# Substitutions at a nanobody interface with a PxKF domain protein

An arginine on the target, a PxKF domain-containing protein from *Cohnella zeiphila*, met the starting nanobody in two ways: its side chain engaged CDR2, while its backbone paired with CDR3. All structures and effects described here came from computational prediction, and real binding may differ.

Target sequence: MEEKIKYAATESVFKQGSTVPVKFRLLDKTGAAITDAKATIMIAEVVNDKVGEEQEAVSTSGAVSGNEFRYDKTEGLYIFNLSTKSLHEGMYQIKIQYASDSTLNAANTEYVNLRLR

Starting nanobody: QVQLVESGGGLVQTGGSLRLSCAASGRTSDILAMGWFRQAPGKEREFVSSIVLGDGSTFYANSVKGRFTISRDNAKNTVYLQMNSLKAEDTAVYYCAANTRGIIIIEAPSSYAYWGQGTQVTVSS

Predicted complex (target, then binder):
């Protein structure tokens, strides 16, 4: 039984044209925070369950360089304020890649679905 | 496997309070964070609050900051959501959720592998 197939809450839904704050925490195996990772965000449109070409996500913040997350020490979060102004309504896959210090590990990739309506 | 059971929902007047509980059982040592989501009829499931069990950090949706408080009881593998100053907009089924991976996209349901059955909260005037 695939118990999660009827799970409609697996996607996040936002209004097209809005700013979407993407926020995450990284924890090691002991549950302690990893605060020095370099993390980036890519976005791709999903049409008929096919993931299109990945593009760098565009920030609404002028203080953010390219598609990199910043670490907010006050909130204890990595944050990227995603612009959707150049995106049309539809389904998107967000890819977050992260690494600490010197080595990117292929297992350090996380995907999340986003719907703009 | 992790099992989550919510309790404490009910009917309450605007301005009132409720306290939700979520008891975890099974492989509870795998849980790194627990949170609350809610879903009103015809709407998408939305983030309410979460707590990282290792360091006690808490996070809240802007719509509930200052009114809701998430807390935990380490000895009982239980988290609580104290909901004060309730509004009609808070009416929803509230779901407890658990993260067992080291990455938590705070407001994304996909970061939480385990879910409870939900408990109904109804706020009336």

Numbering runs sequentially along each chain. Each variant was made from, and compared with, the best design up to that point, called the template. Substituted residues always belong to the binder.

## CDR3 and its flanks

The first variant was Ser110→Gly/Ala113→Asp. Ser110 had grazed target Thr10, Tyr111 and Val112, and Ala113 had no steady contact. The variant ranked higher and became the template. Gly110 only brushed target Thr10 and Asp113 found no partner, so the contacts did not explain the gain.

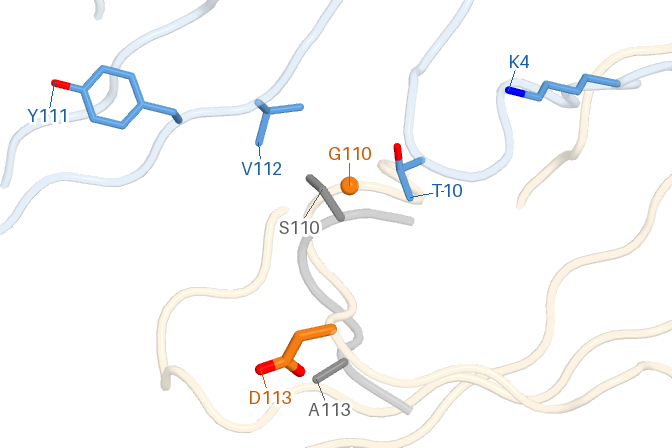
Ser110→Gly/Ala113→Asp near target Thr10, Tyr111 and Val112, with old side chains in gray, new ones in orange and target residues in blue. In every panel, a dashed line is a polar contact in that particular model; a bond that most other predictions lack is treated as absent in the text.

In Gly102→Glu/Ser111→Asp, the glycine had formed a backbone hydrogen bond with target Leu27, while the serine had no lasting partner. Predicted binding was far weaker, and the nanobody could not be placed reliably. A carboxylate may have fitted poorly beside the target's leucines, although either substitution could have been responsible.

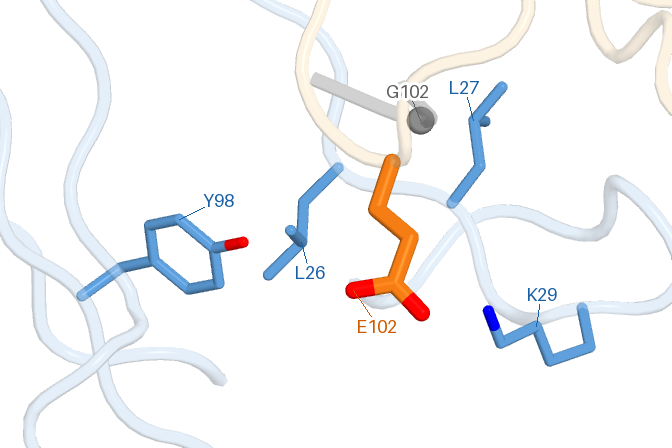
Gly102→Glu beside target Leu26, Leu27, Lys29 and Tyr98.

## CDR2, CDR1 and the hydrophobic patch

Asp55→Glu/Ser57→Asn altered CDR2, where Asp55 had made a salt bridge and Ser57 a hydrogen bond with target Arg25. Predicted affinity fell sharply, leaving the binding orientation uncertain. Both replacements kept similar chemistry but were longer, suggesting that reach mattered around this arginine.

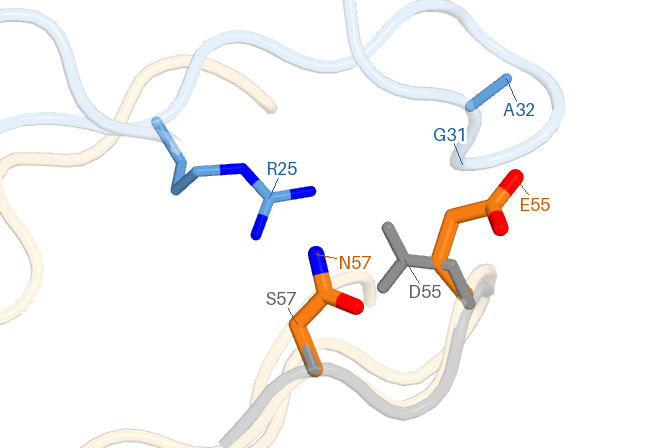
Asp55→Glu/Ser57→Asn, laid onto the earlier design's pose, with target Arg25, Gly31 and Ala32.

Leu32→Asp/Glu107→Asp replaced a CDR1 leucine that had lightly touched target Leu27 and Gly31, and a glutamate that had skimmed target Ser12. It ranked far lower, with no dependable model of the complex. Putting a charge beside target Leu27 was a plausible cause.

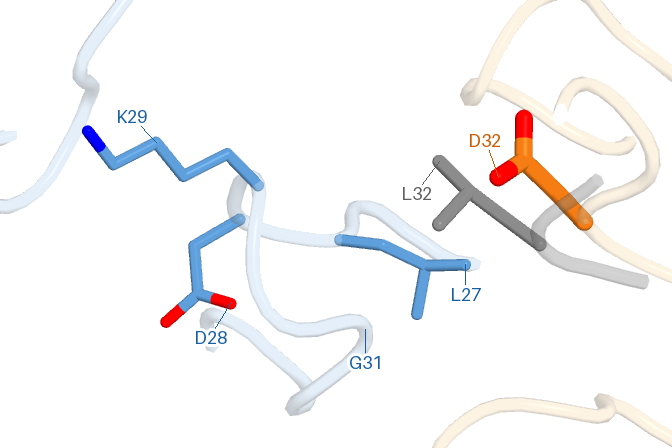
Leu32→Asp near target Leu27, Asp28, Lys29 and Gly31.

Asp55→Phe/Ile103→Thr changed both the salt-bridge partner of target Arg25 and an isoleucine nestled against target Phe24, Leu26, Tyr98 and Glu110. The pair was computed to be highly unfavorable, and no convincing complex emerged. Phenylalanine could not supply the charge, and the smaller, polar threonine probably covered the largely hydrophobic patch less well.

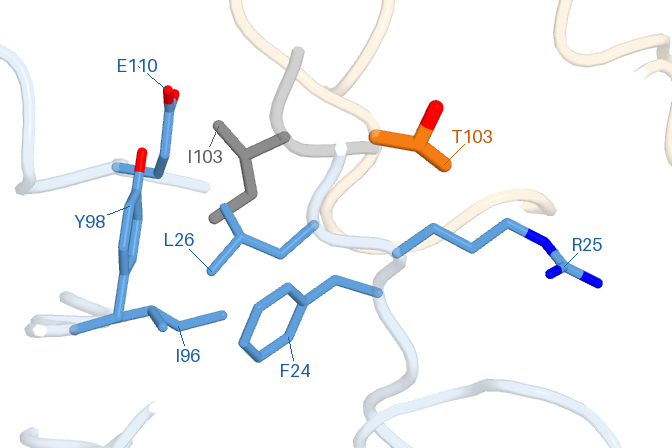
Ile103→Thr among target Phe24, Leu26, Ile96, Tyr98 and Glu110.

## The strand edge at target Lys23

In Ile106→Glu/Gly110→Ser, the isoleucine had bonded to the backbone of target Lys23 and rested on target Leu77, while the glycine had brushed target Thr10. Predicted binding was stronger, and this became the template. Glu106 kept the backbone bond and lay along target Lys23, whose charge may have suited it; the restored Ser110 grazed target Glu110 and Tyr111. The pose shifted, bringing binder Leu32 against target Lys29. Binder Glu44 lost target Val13 and Arg117, and binder Asp55 lost its salt bridge, so no single contact accounted for the gain.

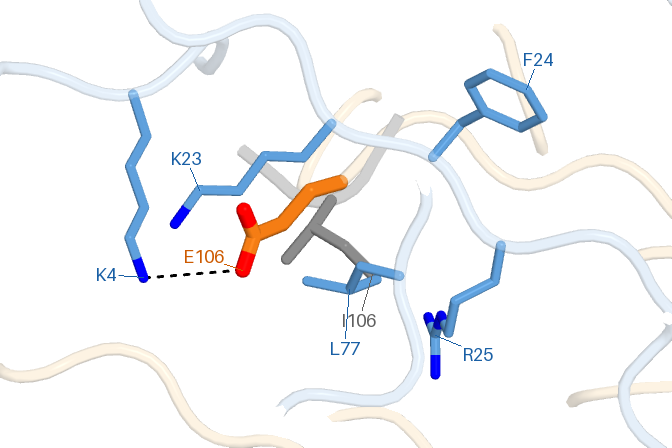
Ile106→Glu near target Lys4, Lys23, Arg25 and Leu77.

Glu106→Arg/Ser110→Phe revisited those positions, the first lying against target Lys23 and the second just reaching target Glu110 and Tyr111. The variant ranked lower. Arg106 retained the Lys23 contacts, Phe110 met target Ala8 and Val112, and in a shifted pose binder Glu107 formed a salt bridge with target Arg25. A positive charge beside the lysine, or the ring's bulk, may have outweighed these additions.

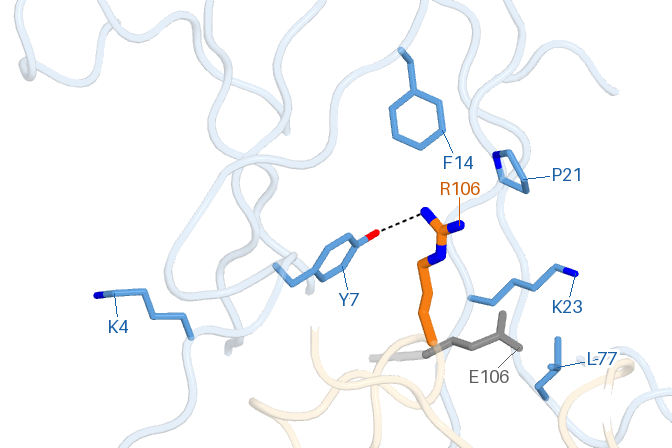
Glu106→Arg near target Lys4, Pro21, Lys23 and Leu77.

Ile104→Tyr/Glu106→Tyr replaced residues that had made backbone bonds and side-chain contacts with target Arg25 and Lys23, respectively. Predicted affinity dropped steeply, and the docking became unreliable. The large rings may have crowded the backbone pairing.

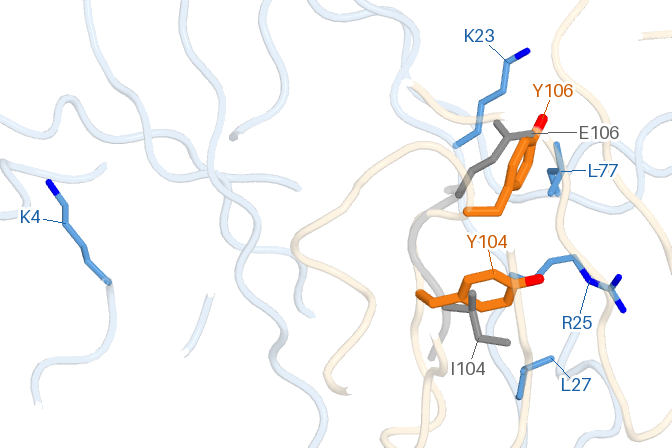
Ile104→Tyr/Glu106→Tyr along target Lys23, Arg25, Leu27 and Leu77.

## Around target Leu27

Before Leu32→His/Ile103→Arg, the leucine had leaned on target Leu27 and Lys29, and the isoleucine on target Phe24, Leu26, Tyr98 and Glu110. The variant was far inferior by the score and lacked a credible binding mode. Despite the nearby glutamate, arginine probably suited this mostly nonpolar patch poorly, though histidine may have contributed.

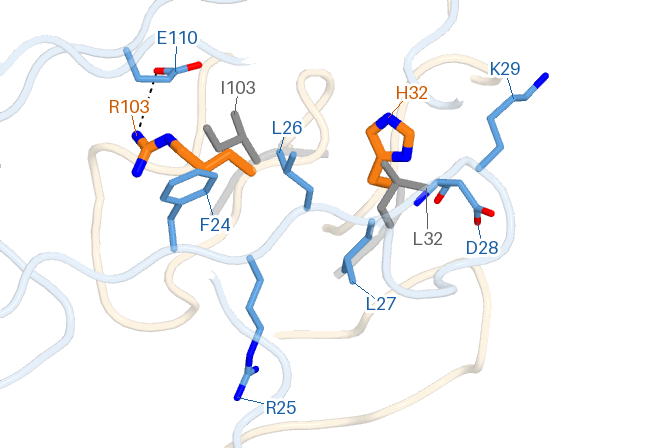
Leu32→His/Ile103→Arg near target Phe24, Leu26, Leu27, Lys29 and Glu110.

Leu32→Tyr/Gly54→Lys/Glu106→Ile altered the same leucine, a glycine that had skirted target Thr30 and Gly31, and the glutamate against target Lys23. It ranked far lower, and its placement was unresolved. Ile106 had been accommodated earlier, which cast more suspicion on the tyrosine or lysine.

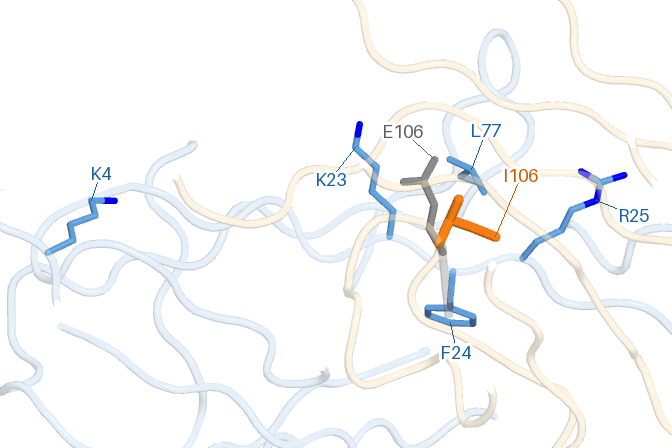
Glu106→Ile near target Lys23, Phe24, Arg25 and Leu77.

## The margins of the site

Glu106→Asp/Ser110→Ala shortened the side chain lying on target Lys23 and removed a hydroxyl from the serine near target Glu110 and Tyr111. Predicted binding was essentially unchanged, and the template was retained. Asp106 kept the backbone pairing and also hydrogen-bonded to the Lys23 backbone, while Ala110 had no steady contact. Either acid seemed acceptable at position 106.

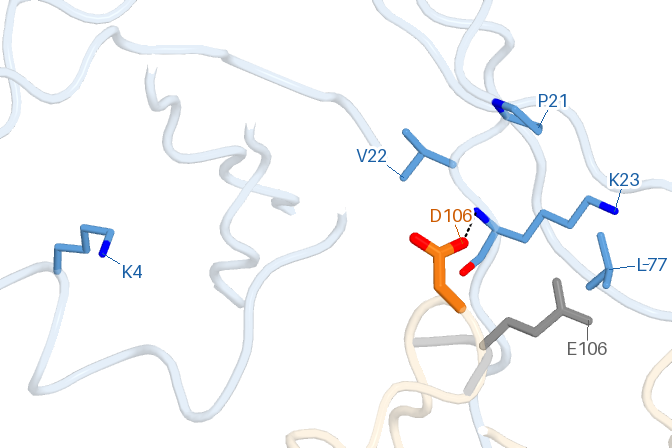
Glu106→Asp beside target Pro21, Val22, Lys23 and Leu77.

In Gly54→Gln/Ser111→Gly, the glycine had just reached target Thr30 and Gly31, and the serine had no regular contact. Predicted affinity rose, and both substitutions were carried forward. Gln54 settled against target Gly31, and Gly111 brushed target Glu110. Binder Ile104 gained contact with target Leu27, while binder Leu32 left target Lys29. Glutamine may have filled spare room, although its effect was not isolated.

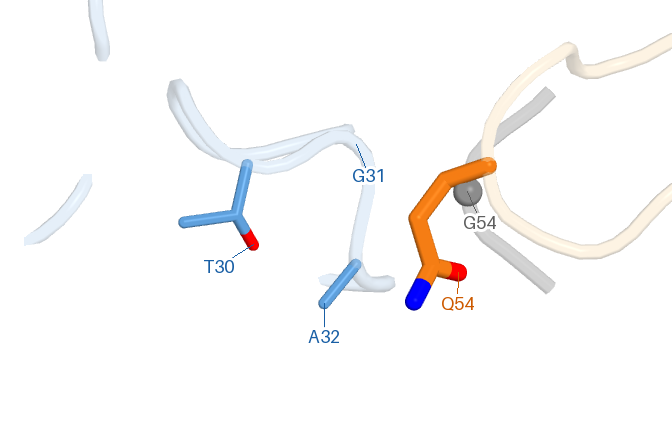
Gly54→Gln beside target Thr30, Gly31 and Ala32.

## The CDR3 strand

Ile104→Gln/Ile105→Phe/Ser110→Gly changed residues that each had a partner on the target. Ile104 had paired with the Arg25 backbone and covered Leu27; Ile105 had contacted Phe24, Ile96, Glu110 and Val112; Ser110 had bonded to the Tyr111 backbone. Predicted binding was weaker. Gln104 kept the pairing but lost Leu27, Phe105 kept all but Glu110, and Gly110 made no steady contact. The pose shifted, placing binder Glu106 near the like-charged target Glu75. Lost nonpolar contact and repulsion may both have contributed.

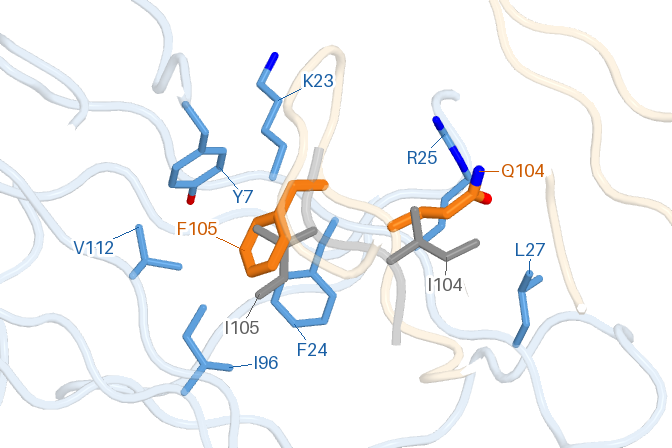
Ile104→Gln/Ile105→Phe near target Phe24, Arg25, Leu27, Ile96 and Val112.

Gln54→Thr/Ile104→Asp replaced the residues resting on target Gly31 and Leu27, respectively. The combination was computed to be strongly unfavorable. In a shifted pose, Thr54 nevertheless added a hydrogen bond to the Gly31 backbone, and Asp104 kept its backbone pairing and gained a salt bridge with target Arg25. As with Gln104, contact with Leu27 was lost, and the new polar bonds apparently did not compensate.

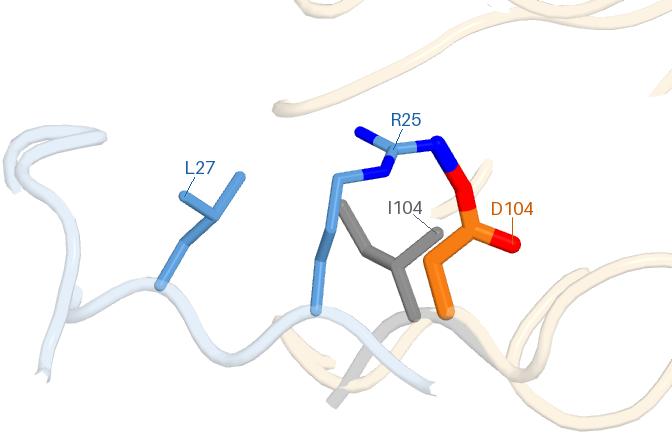
Ile104→Asp with target Arg25 and Leu27.

In Gly102→Ser/Glu106→Pro/Glu107→Asp, Gly102 had bonded to the backbone of target Leu27, Glu106 had held target Lys23 by backbone pairing, packing and a salt bridge, and Glu107 had no stable partner. The variant ranked higher and became the template. Ser102 kept the backbone bond, but Pro106 only grazed target Lys23, Phe24 and Leu77, and Asp107 brushed Lys23.

As the pose shifted, binder Gln54 moved from target Gly31 to Leu27, and binder Phe59 from target Arg25 to Leu77. Binder Glu44 regained target Val13, while binder Ile105 loosened from target Phe24. Proline may have stiffened the loop favorably, but the contacts alone did not explain the gain. The acceptance of Asp107 pointed to Asp32 as the likelier liability in their earlier pairing.

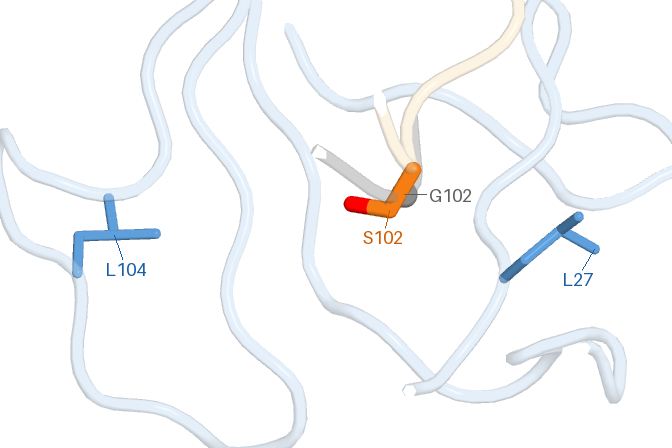
Gly102→Ser with target Leu27 and Leu104.

Ser102→Asn/Ile105→Val altered the backbone partner of target Leu27 and an isoleucine now loosely touching target Lys23, Phe24, Ile96, Glu110 and Val112. It ranked about level with the template and was not adopted. Asn102 preserved the backbone bond and Val105 sat against target Val112, while binder Ile103 lost target Leu26. Both positions appeared to tolerate modest changes.

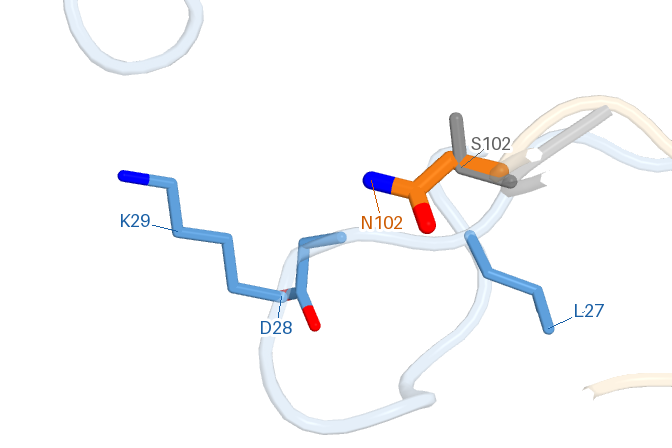
Ser102→Asn near target Leu27, Asp28 and Lys29.

## The resulting interface

The best design overall ranked far above the start and had a confidently predicted interface. It carried Gly54→Gln/Gly102→Ser/Glu107→Asp/Ser111→Gly/Ala113→Asp, together with proline in place of the original Ile106.

Final nanobody: QVQLVESGGGLVQTGGSLRLSCAASGRTSDILAMGWFRQAPGKEREFVSSIVLQDGSTFYANSVKGRFTISRDNAKNTVYLQMNSLKAEDTAVYYCAANTRSIIIPDAPSGYDYWGQGTQVTVSS

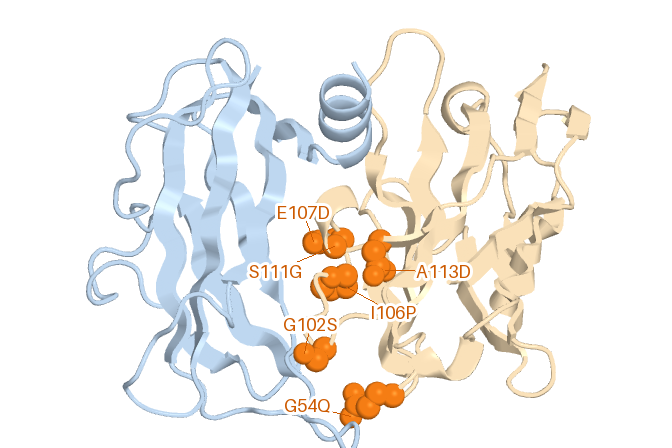
The whole final complex, with the target in pale blue, the binder in pale orange and side chains that differ from the start as orange spheres.

The predictions favored a CDR3 whose backbone paired with target Leu27 and Arg25 through positions 102 and 104. Position 102 accepted small or modest neutral residues. Binder Ile103 covered target Phe24, Leu26 and Tyr98, while binder Ile104 and Leu32 shared target Leu27, and all three appeared to need aliphatic side chains. In CDR2, Gln54 and the short polar Asp55 and Ser57 engaged target Arg25, with Phe59 against target Leu77.

At the edges, binder Arg101 and Glu44 formed salt bridges with target Glu110 and Arg117, respectively, and binder Pro109 and Ser110 held the region around target Thr10. Position 106 was more permissive, with proline or an acid appearing in the better designs. Although substitutions were tested only in combination, the predictions argued against polar, charged or aromatic replacements at 32, 103 and 104, larger residues at 55 and 57, and trading nonpolar contact with target Leu27 for an extra salt bridge.